Fitting a nanobody to a DksA C4-type domain protein

A binder that covers greasy side chains next to charged ones faces a chemical trade: burying hydrocarbon is favorable, but taking water away from a charge is costly unless a new partner replaces it. This site, on a DksA C4-type domain-containing protein from Chloroflexota, poses that problem with a helix that is hydrophobic along one stretch and acidic along the next, lying beside a strand.

Target sequence: MGRWLSAEQVRAVAAVMRLFVEDDLANGVSPTRGLWCDACERVRPAPGFIRYEQRQVCNACATEYEIQRARGLVRSIKEYLTAIRARRNAERP

Starting nanobody: QVQLQESGGGSVQPGGSLTLSCAASGYTFSIHAMGWFRQAPGKENEGVAAITSKDGITTYADSVKGRFTISRDNAKDTVYLRMNSLKPEDTAIYYCASRVREPGEPVPDMYWGQGTQVTVSS

Predicted structure:
């Protein structure tokens, strides 16, 4: 059984992840620099990127991953990437 | 090697206070944000507080706002969590974390300490 987090707890995780974007910007990471996101499978803005093991993900995907991990839905970045790829395949026209 | 080590946990009665410390080494602390997370028994991690490397901008979980204060001392490479008016609901293992860019790396890694136990019970 998965564990529930309240909406407040989810927002608290997201707020920490958003602060990382702000810190990158303050330290001169350009918002126009693009990096490849292994989850989105496209180029995304550099501020807030995180590498988990050998996989790099943009801030939006890292935030979703940390929320899903906090809820017990995934236990690793590999599980997260497998799930998001499966969801994407189910949504293809 | 990036290392984060928490200390200052312990047992207190409701209404009590504790201050947690997180000593950082192996990287340039002063240019990296720091955060505190906690994991209560039977629950997953939740964000508690975070502080930027520049300007000292902070964020707090609503459940701890007004009771907890995050601060950093760049001369000592240490981040603190001052916890006042503690409640049984604050019982958890507390972890510090940082997103650290190694020299020459385009993407930072996430690093975690090993945790320190805080227990609030009558």
């Amino acid at each position: 059984m998965g564990r529930w987090l309240s909406a407040e707890q989810v927002r608290a995780v997201a707020a920490v992840m958003r602060l990382f974007v702000e810190d990158d910007l303050a330290n001169g990471v350009s918002p126009t620099r693009g990096l490849w996101c292994d989850a989105c499978e496209r180029v995304r803005p550099a501020p807030g990127f995180i590498r988990y093991e050998q996989r790099q993900v943009c801030n939006a995907c890292a935030t979703e991953y940390e929320i899903q991990r906090a809820r017990g839905l995934v236990r690793s970045i590999k599980e997260y990437l497998t799930a998001i790829r499966a969801r994407r395949n189910a949504e293809r026209p | 090697q990036v290392q984060l080590q928490e200390s200052g946990g312990g047992s207190v009665q409701p209404g009590g206070s504790l201050t947690l410390s997180c000593a950082a080494s192996g990287y340039t602390f002063s240019i990296h944000a720091m955060g505190w997370f906690r994991q209560a028994p039977g629950k997953e991690n939740e964000g508690v507080a975070a502080i930027t490397s520049k300007d000292g901008i902070t964020t707090y979980a609503d459940s701890v706002k007004g009771r907890f204060t995050i601060s950093r001392d760049n001369a000592k490479d240490t981040v603190y969590l001052r916890m006042n008016s503690l409640k049984p609901e604050d019982t958890a293992i507390y972890y510090c974390a940082s997103r650290v860019r190694e020299p020459g790396e385009p993407v930072p890694d996430m690093y975690w300490g090993q945790g320190t136990q805080v227990t609030v019970s009558s």

Every structure here is a prediction, and every effect on binding is judged from the modelled interface, with nothing measured. Residues are numbered sequentially along each chain, without an antibody numbering scheme. Each mutant is made from the running best and compared with it.

The first mutant is I31P + T59F + P108Q, one change in each binding loop. In CDR1, the Ile31 backbone hydrogen-bonds to target Asn27. In CDR2, Thr59 rests on target Ala15 and Val16, and in CDR3, Pro108 pairs backbone to backbone with target Arg51. The predicted effect is strongly negative. Phe59 adds target Ala12 and Gln108 adds a hydrogen bond to target Asp24, but Pro31 loses Asn27. Proline may distort CDR1, though the three changes cannot be separated.

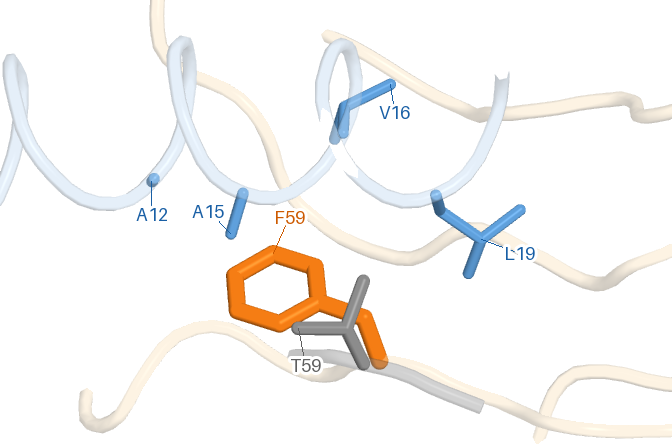
T59F beside target Ala12, Ala15, Val16 and Leu19, with the old side chain gray, the new one orange and target residues blue. The close-ups each come from a single predicted structure, whose polar contacts are dashed; the text goes by what most predictions agree on, which may be fewer bonds.

T52L enlarges a CDR2 threonine that lies against target Leu19. Its predicted effect is negative. The leucine also reaches target Asp23, while binder Ile31 loses its hydrogen bond and Thr59 slips off target Ala15. The extra bulk may nudge neighboring residues out of place.

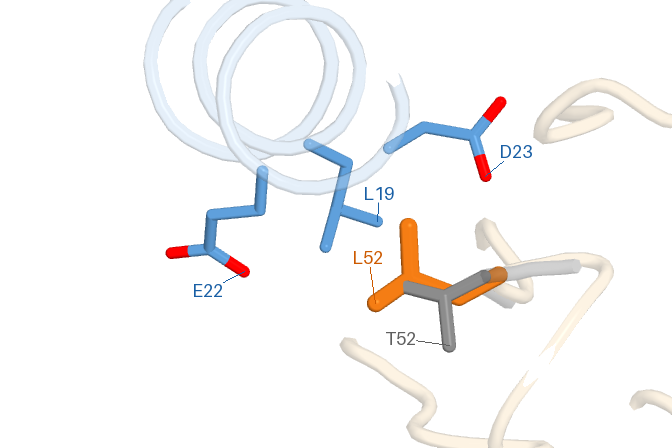
T52L with target Leu19, Glu22 and Asp23.

P108Y replaces the proline whose backbone pairs with target Arg51, and the prediction comes out negative. The pairing survives and the tyrosine leans on target Asp24, but that aspartate loses its salt bridge to binder Arg101. A ring is plausibly a poor substitute for that charged partner.

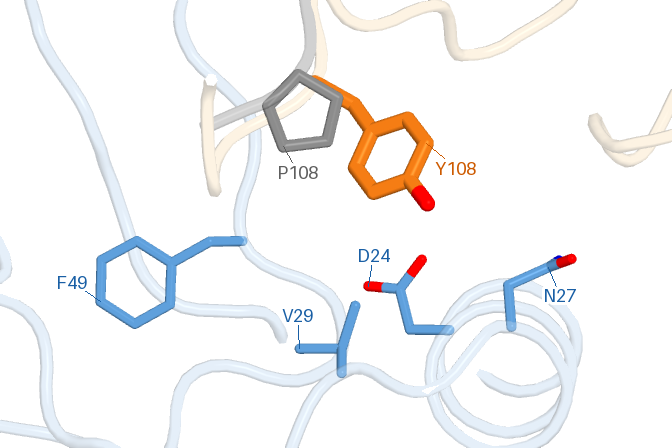
P108Y among target Asp24, Asn27, Val29 and Phe49.

I31T alters the CDR1 residue that bonds to target Asn27. The predicted effect is neutral, and the change is not kept. Threonine makes the same backbone hydrogen bond, which suggests that isoleucine's side chain contributes little here.

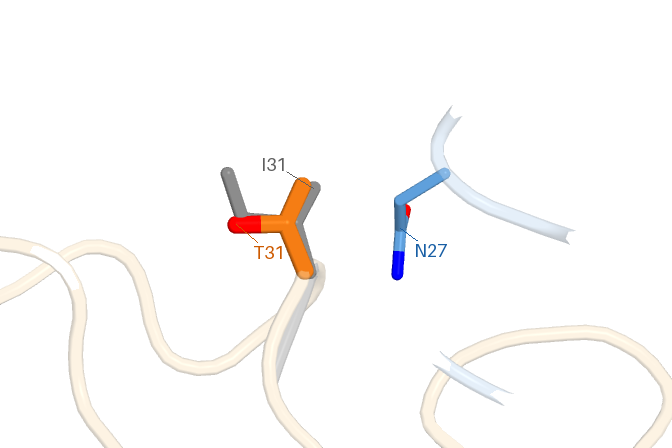
I31T next to target Asn27.

T52V + T58N changes two CDR2 threonines, the first lying against target Leu19 and the second only grazing it. Here the predicted effect is negative. Val52 touches target Leu19 and Asp23, and Asn58 finds no lasting contact. Like leucine, valine puts pure hydrocarbon beside an acid, which may be unfavorable, although Asn58 could also be responsible.

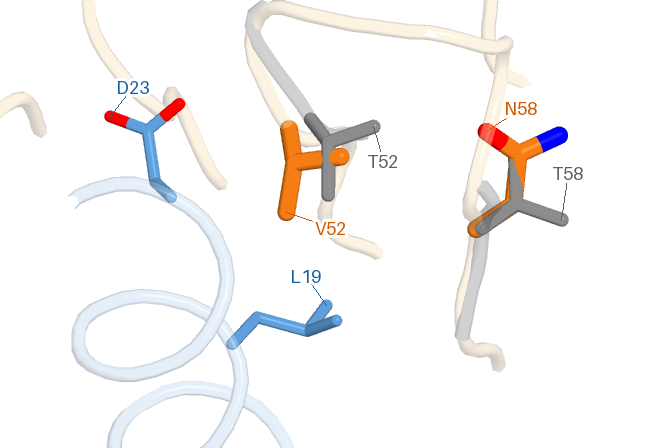
T52V and T58N with target Leu19 and Asp23.

Next is M34V + R99T + P108Y. Met34 in CDR1 has no regular target contact, and Pro108 makes its backbone pairing. Arg99 in CDR3 touches target Phe20, Gly48 and Ile50, forms a salt bridge with Asp24 and bonds to the Phe49 backbone. The combined predicted effect is negative. Thr99 retains only Phe20, Val34 brushes the same ring, and Tyr108 again meets Asp24. Shortening residue 99 probably hurts, but P108Y is already unfavorable alone.

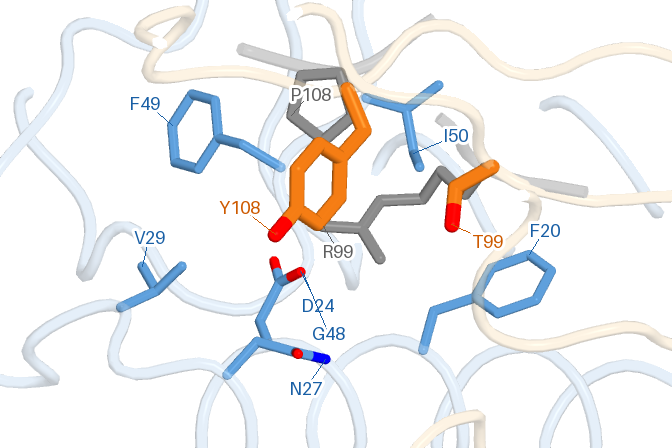
R99T and P108Y with target residues including Phe20, Asp24, Phe49 and Ile50.

A50G + P106I trims a CDR2 alanine that sits on target Val16 and Leu19, and replaces a CDR3 proline that skims target Arg33 and Leu35. The predicted effect is positive, and this mutant becomes the running best. Gly50 only grazes Leu19, while Ile106 settles against both Arg33 and Leu35. Either extra room for the target helix or the new loop contact could explain the gain.

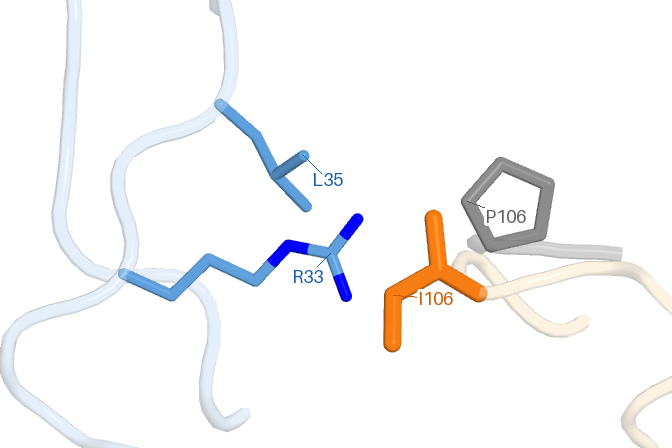
P106I beside target Arg33 and Leu35.

K54R + T59A acts on CDR2, where Lys54 touches target Ala26 and bonds to Asn27, and Thr59 now covers target Ala15, Val16 and Leu19. This pair has a negative predicted effect. Arg54 reproduces the lysine's contacts, but Ala59 no longer reaches Val16, so thinner coverage of the helix is a likely cause.

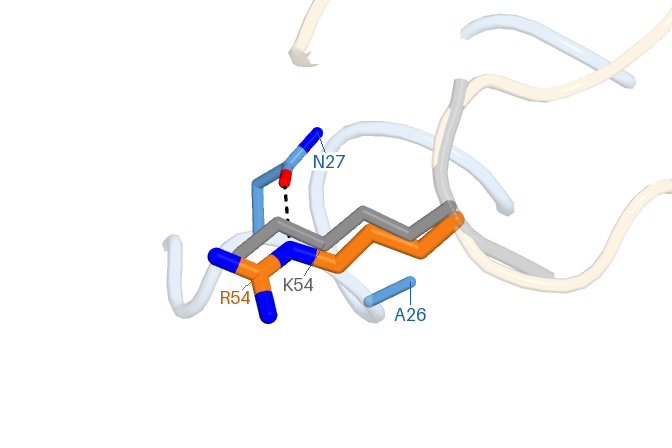
K54R with target Ala26 and Asn27.

S53K + T59L changes the same threonine along with Ser53, whose hydroxyl hydrogen-bonds to target Asp23 and Asn27. The prediction is negative. Leu59 keeps the threonine's partners, whereas Lys53 holds only a backbone bond to Asp23. Lysine might seem suited to an acidic patch, but it forms no salt bridge, and the short serine probably fits better.

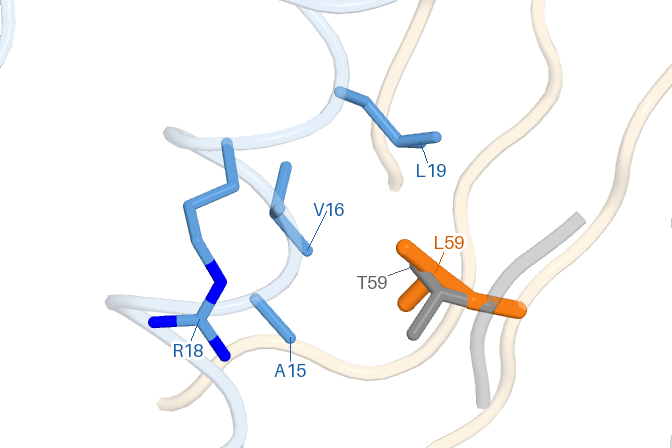
T59L against target Ala15, Val16, Arg18 and Leu19.

R99Y + D109S + M110L reworks CDR3. Arg99 lies on target Phe20 and Ile50, pairs with Asp24 and bonds to the target backbone. Asp109 forms a salt bridge with target Arg51, and Met110 touches target Phe20, Ile50 and Tyr52. The predicted effect is positive, and all three changes are carried forward. Tyr99 spreads over target Phe20, Asp24, Gly48 and Ile50, hydrogen-bonding to Asp24 and the Phe49 backbone. Leu110 fits among target Met17, Phe20, Ile50 and Glu66, while Ser109 makes only glancing contact. Better packing may outweigh the lost salt bridges.

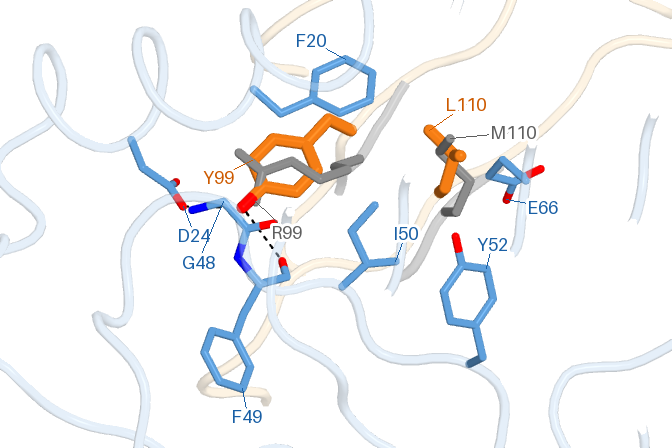
R99Y and M110L with target residues including Phe20, Asp24, Ile50 and Glu66.

S109Y puts a large ring in place of the serine that skims target Ile50 and Arg51. The effect is predicted to be negative. Tyr109 lies against Arg51 and CDR2 picks up contacts too, so the contacts do not explain this result.

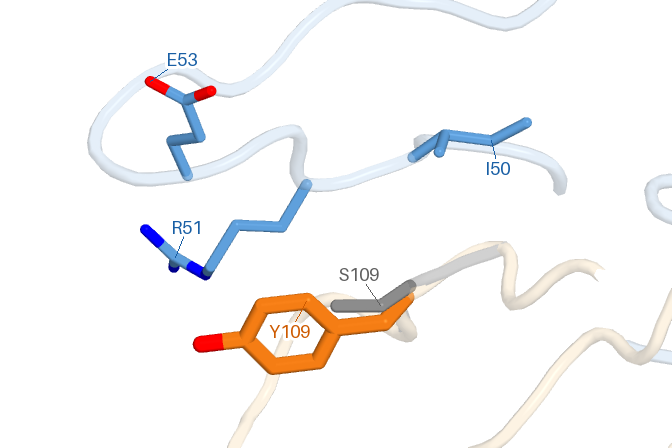
S109Y near target Ile50, Arg51 and Glu53.

A33R replaces a CDR1 alanine tucked against target Phe20 and Asp23. The predicted effect is large and negative. The arginine gains a salt bridge with target Asp24, but binder Tyr99 loses its hold on both Asp24 and Gly48. The long side chain appears to compete for a place that is already filled.

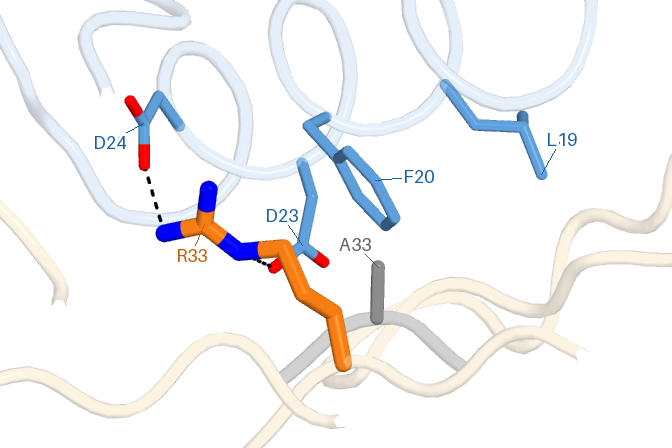
A33R with target Leu19, Phe20, Asp23 and Asp24.

M34V + Y99E changes a methionine with no regular target contact and the tyrosine that spans target Phe20, Asp24 and Ile50. Together they have a negative predicted effect. Val34 hardly reaches Phe20. Glu99 still touches Phe20 and Ile50, but brings its carboxylate close to target Asp23 and Asp24, where repulsion is likely.

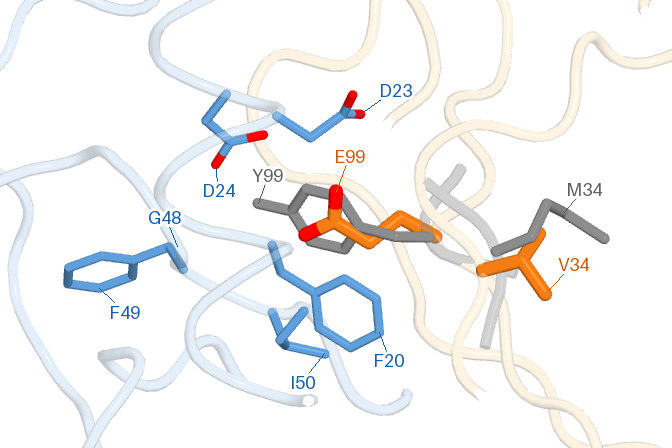
Y99E and M34V with target residues including Phe20, Asp23, Asp24 and Ile50.

Y99R + L110M restores two starting residues while keeping Ser109. The outgoing tyrosine and leucine share target Phe20 and Ile50, and reach Asp24 and Met17 respectively. The predicted effect is negative. Arg99 regains its salt bridge to Asp24 as binder Arg101 loses its own, and Met110 trades target Met17 and Glu66 for Tyr52. This supports Tyr99 and Leu110 as a pair, without showing which matters more.

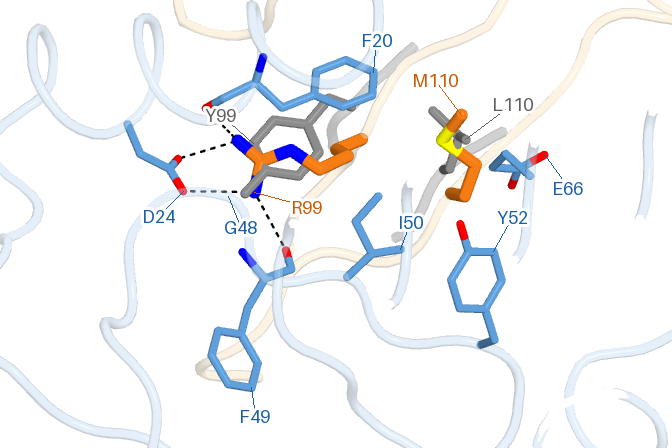
Y99R and L110M with target residues including Phe20, Asp24, Tyr52 and Glu66.

I106P restores the starting proline where isoleucine now touches only target Leu35. The predicted effect is positive, giving a new running best. Pro106 just brushes target Arg33, but binder Arg101 gains a salt bridge with target Asp23 and contact with Asn27, and framework Glu46 reaches target Ala12. Proline may help by shaping CDR3. This also hints that A50G drove the earlier joint gain, although the loop has changed since then.

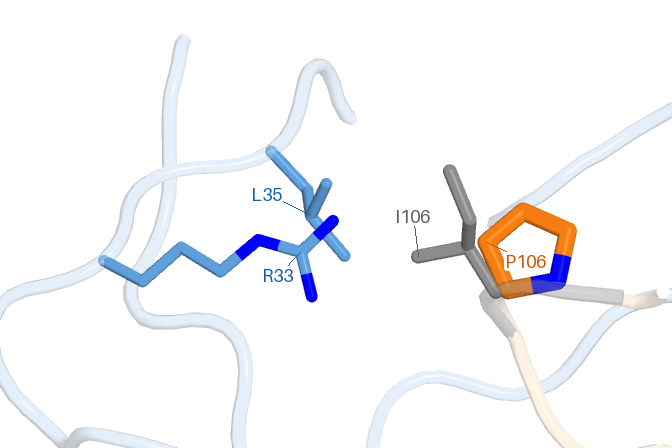
I106P beside target Arg33 and Leu35.

T52S + E105M changes the threonine on target Leu19 and Asp23, and a CDR3 glutamate that forms a salt bridge with target Arg51. The prediction is essentially unchanged, so the running best stays. Ser52 makes lighter contact, and Met105 lies against Arg51 without the charge pairing. Unless the changes offset each other, that salt bridge seems dispensable.

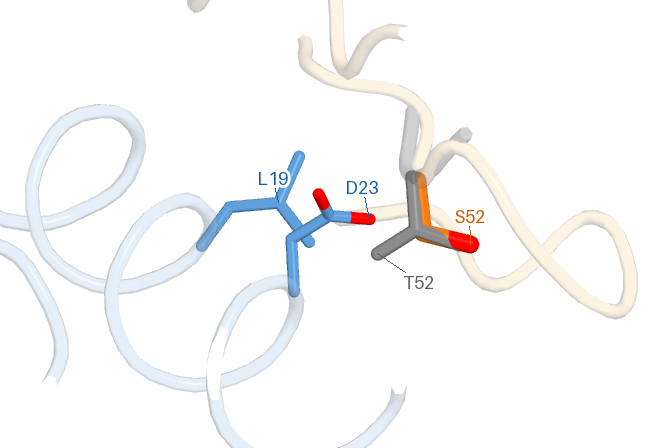
T52S with target Leu19 and Asp23.

The overall best design is A50G + R99Y + D109S + M110L. Its predicted effect relative to the start is strongly positive, and its interface is modelled with confidence.

Final sequence: QVQLQESGGGSVQPGGSLTLSCAASGYTFSIHAMGWFRQAPGKENEGVAGITSKDGITTYADSVKGRFTISRDNAKDTVYLRMNSLKPEDTAIYYCASYVREPGEPVPSLYWGQGTQVTVSS

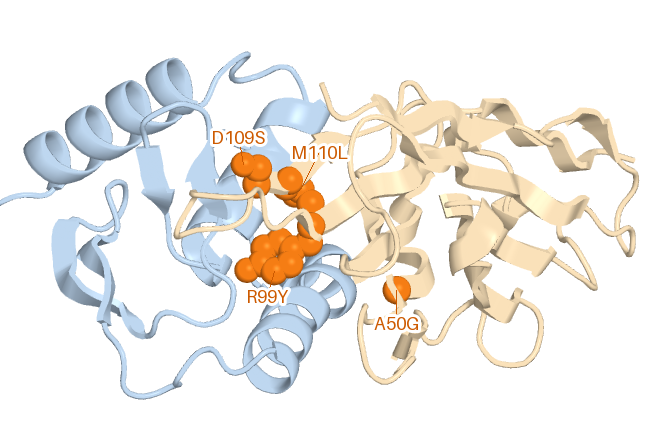
The whole final complex, with the target pale blue, the binder pale orange and side chains that differ from the start as orange spheres.

The predictions favor a binder that covers target Phe20 and Ile50 while giving Asp23 and Asp24 polar partners. In CDR3, Tyr99 does both jobs with its ring and hydroxyl, Leu110 adds hydrophobic packing, and Arg101 supplies positive charge. Val107 and the Pro108 backbone hold the target strand around Arg51, and proline is preferred at 106 in this version of the loop.

Along the target helix, they favor small binder residues: alanine at 33, probably glycine at 50, and hydroxyl-bearing side chains at 52, 53 and 59, with framework Phe37 covering target Val13, Val16 and Met17. They disfavor arginine at 33, leucine at 52 and tyrosine at 108 or 109. On the weaker evidence of combined changes, they also disfavor proline at 31 and a short or acidic residue at 99. On this surface, a new contact is often a poor predicted trade when it displaces an existing one.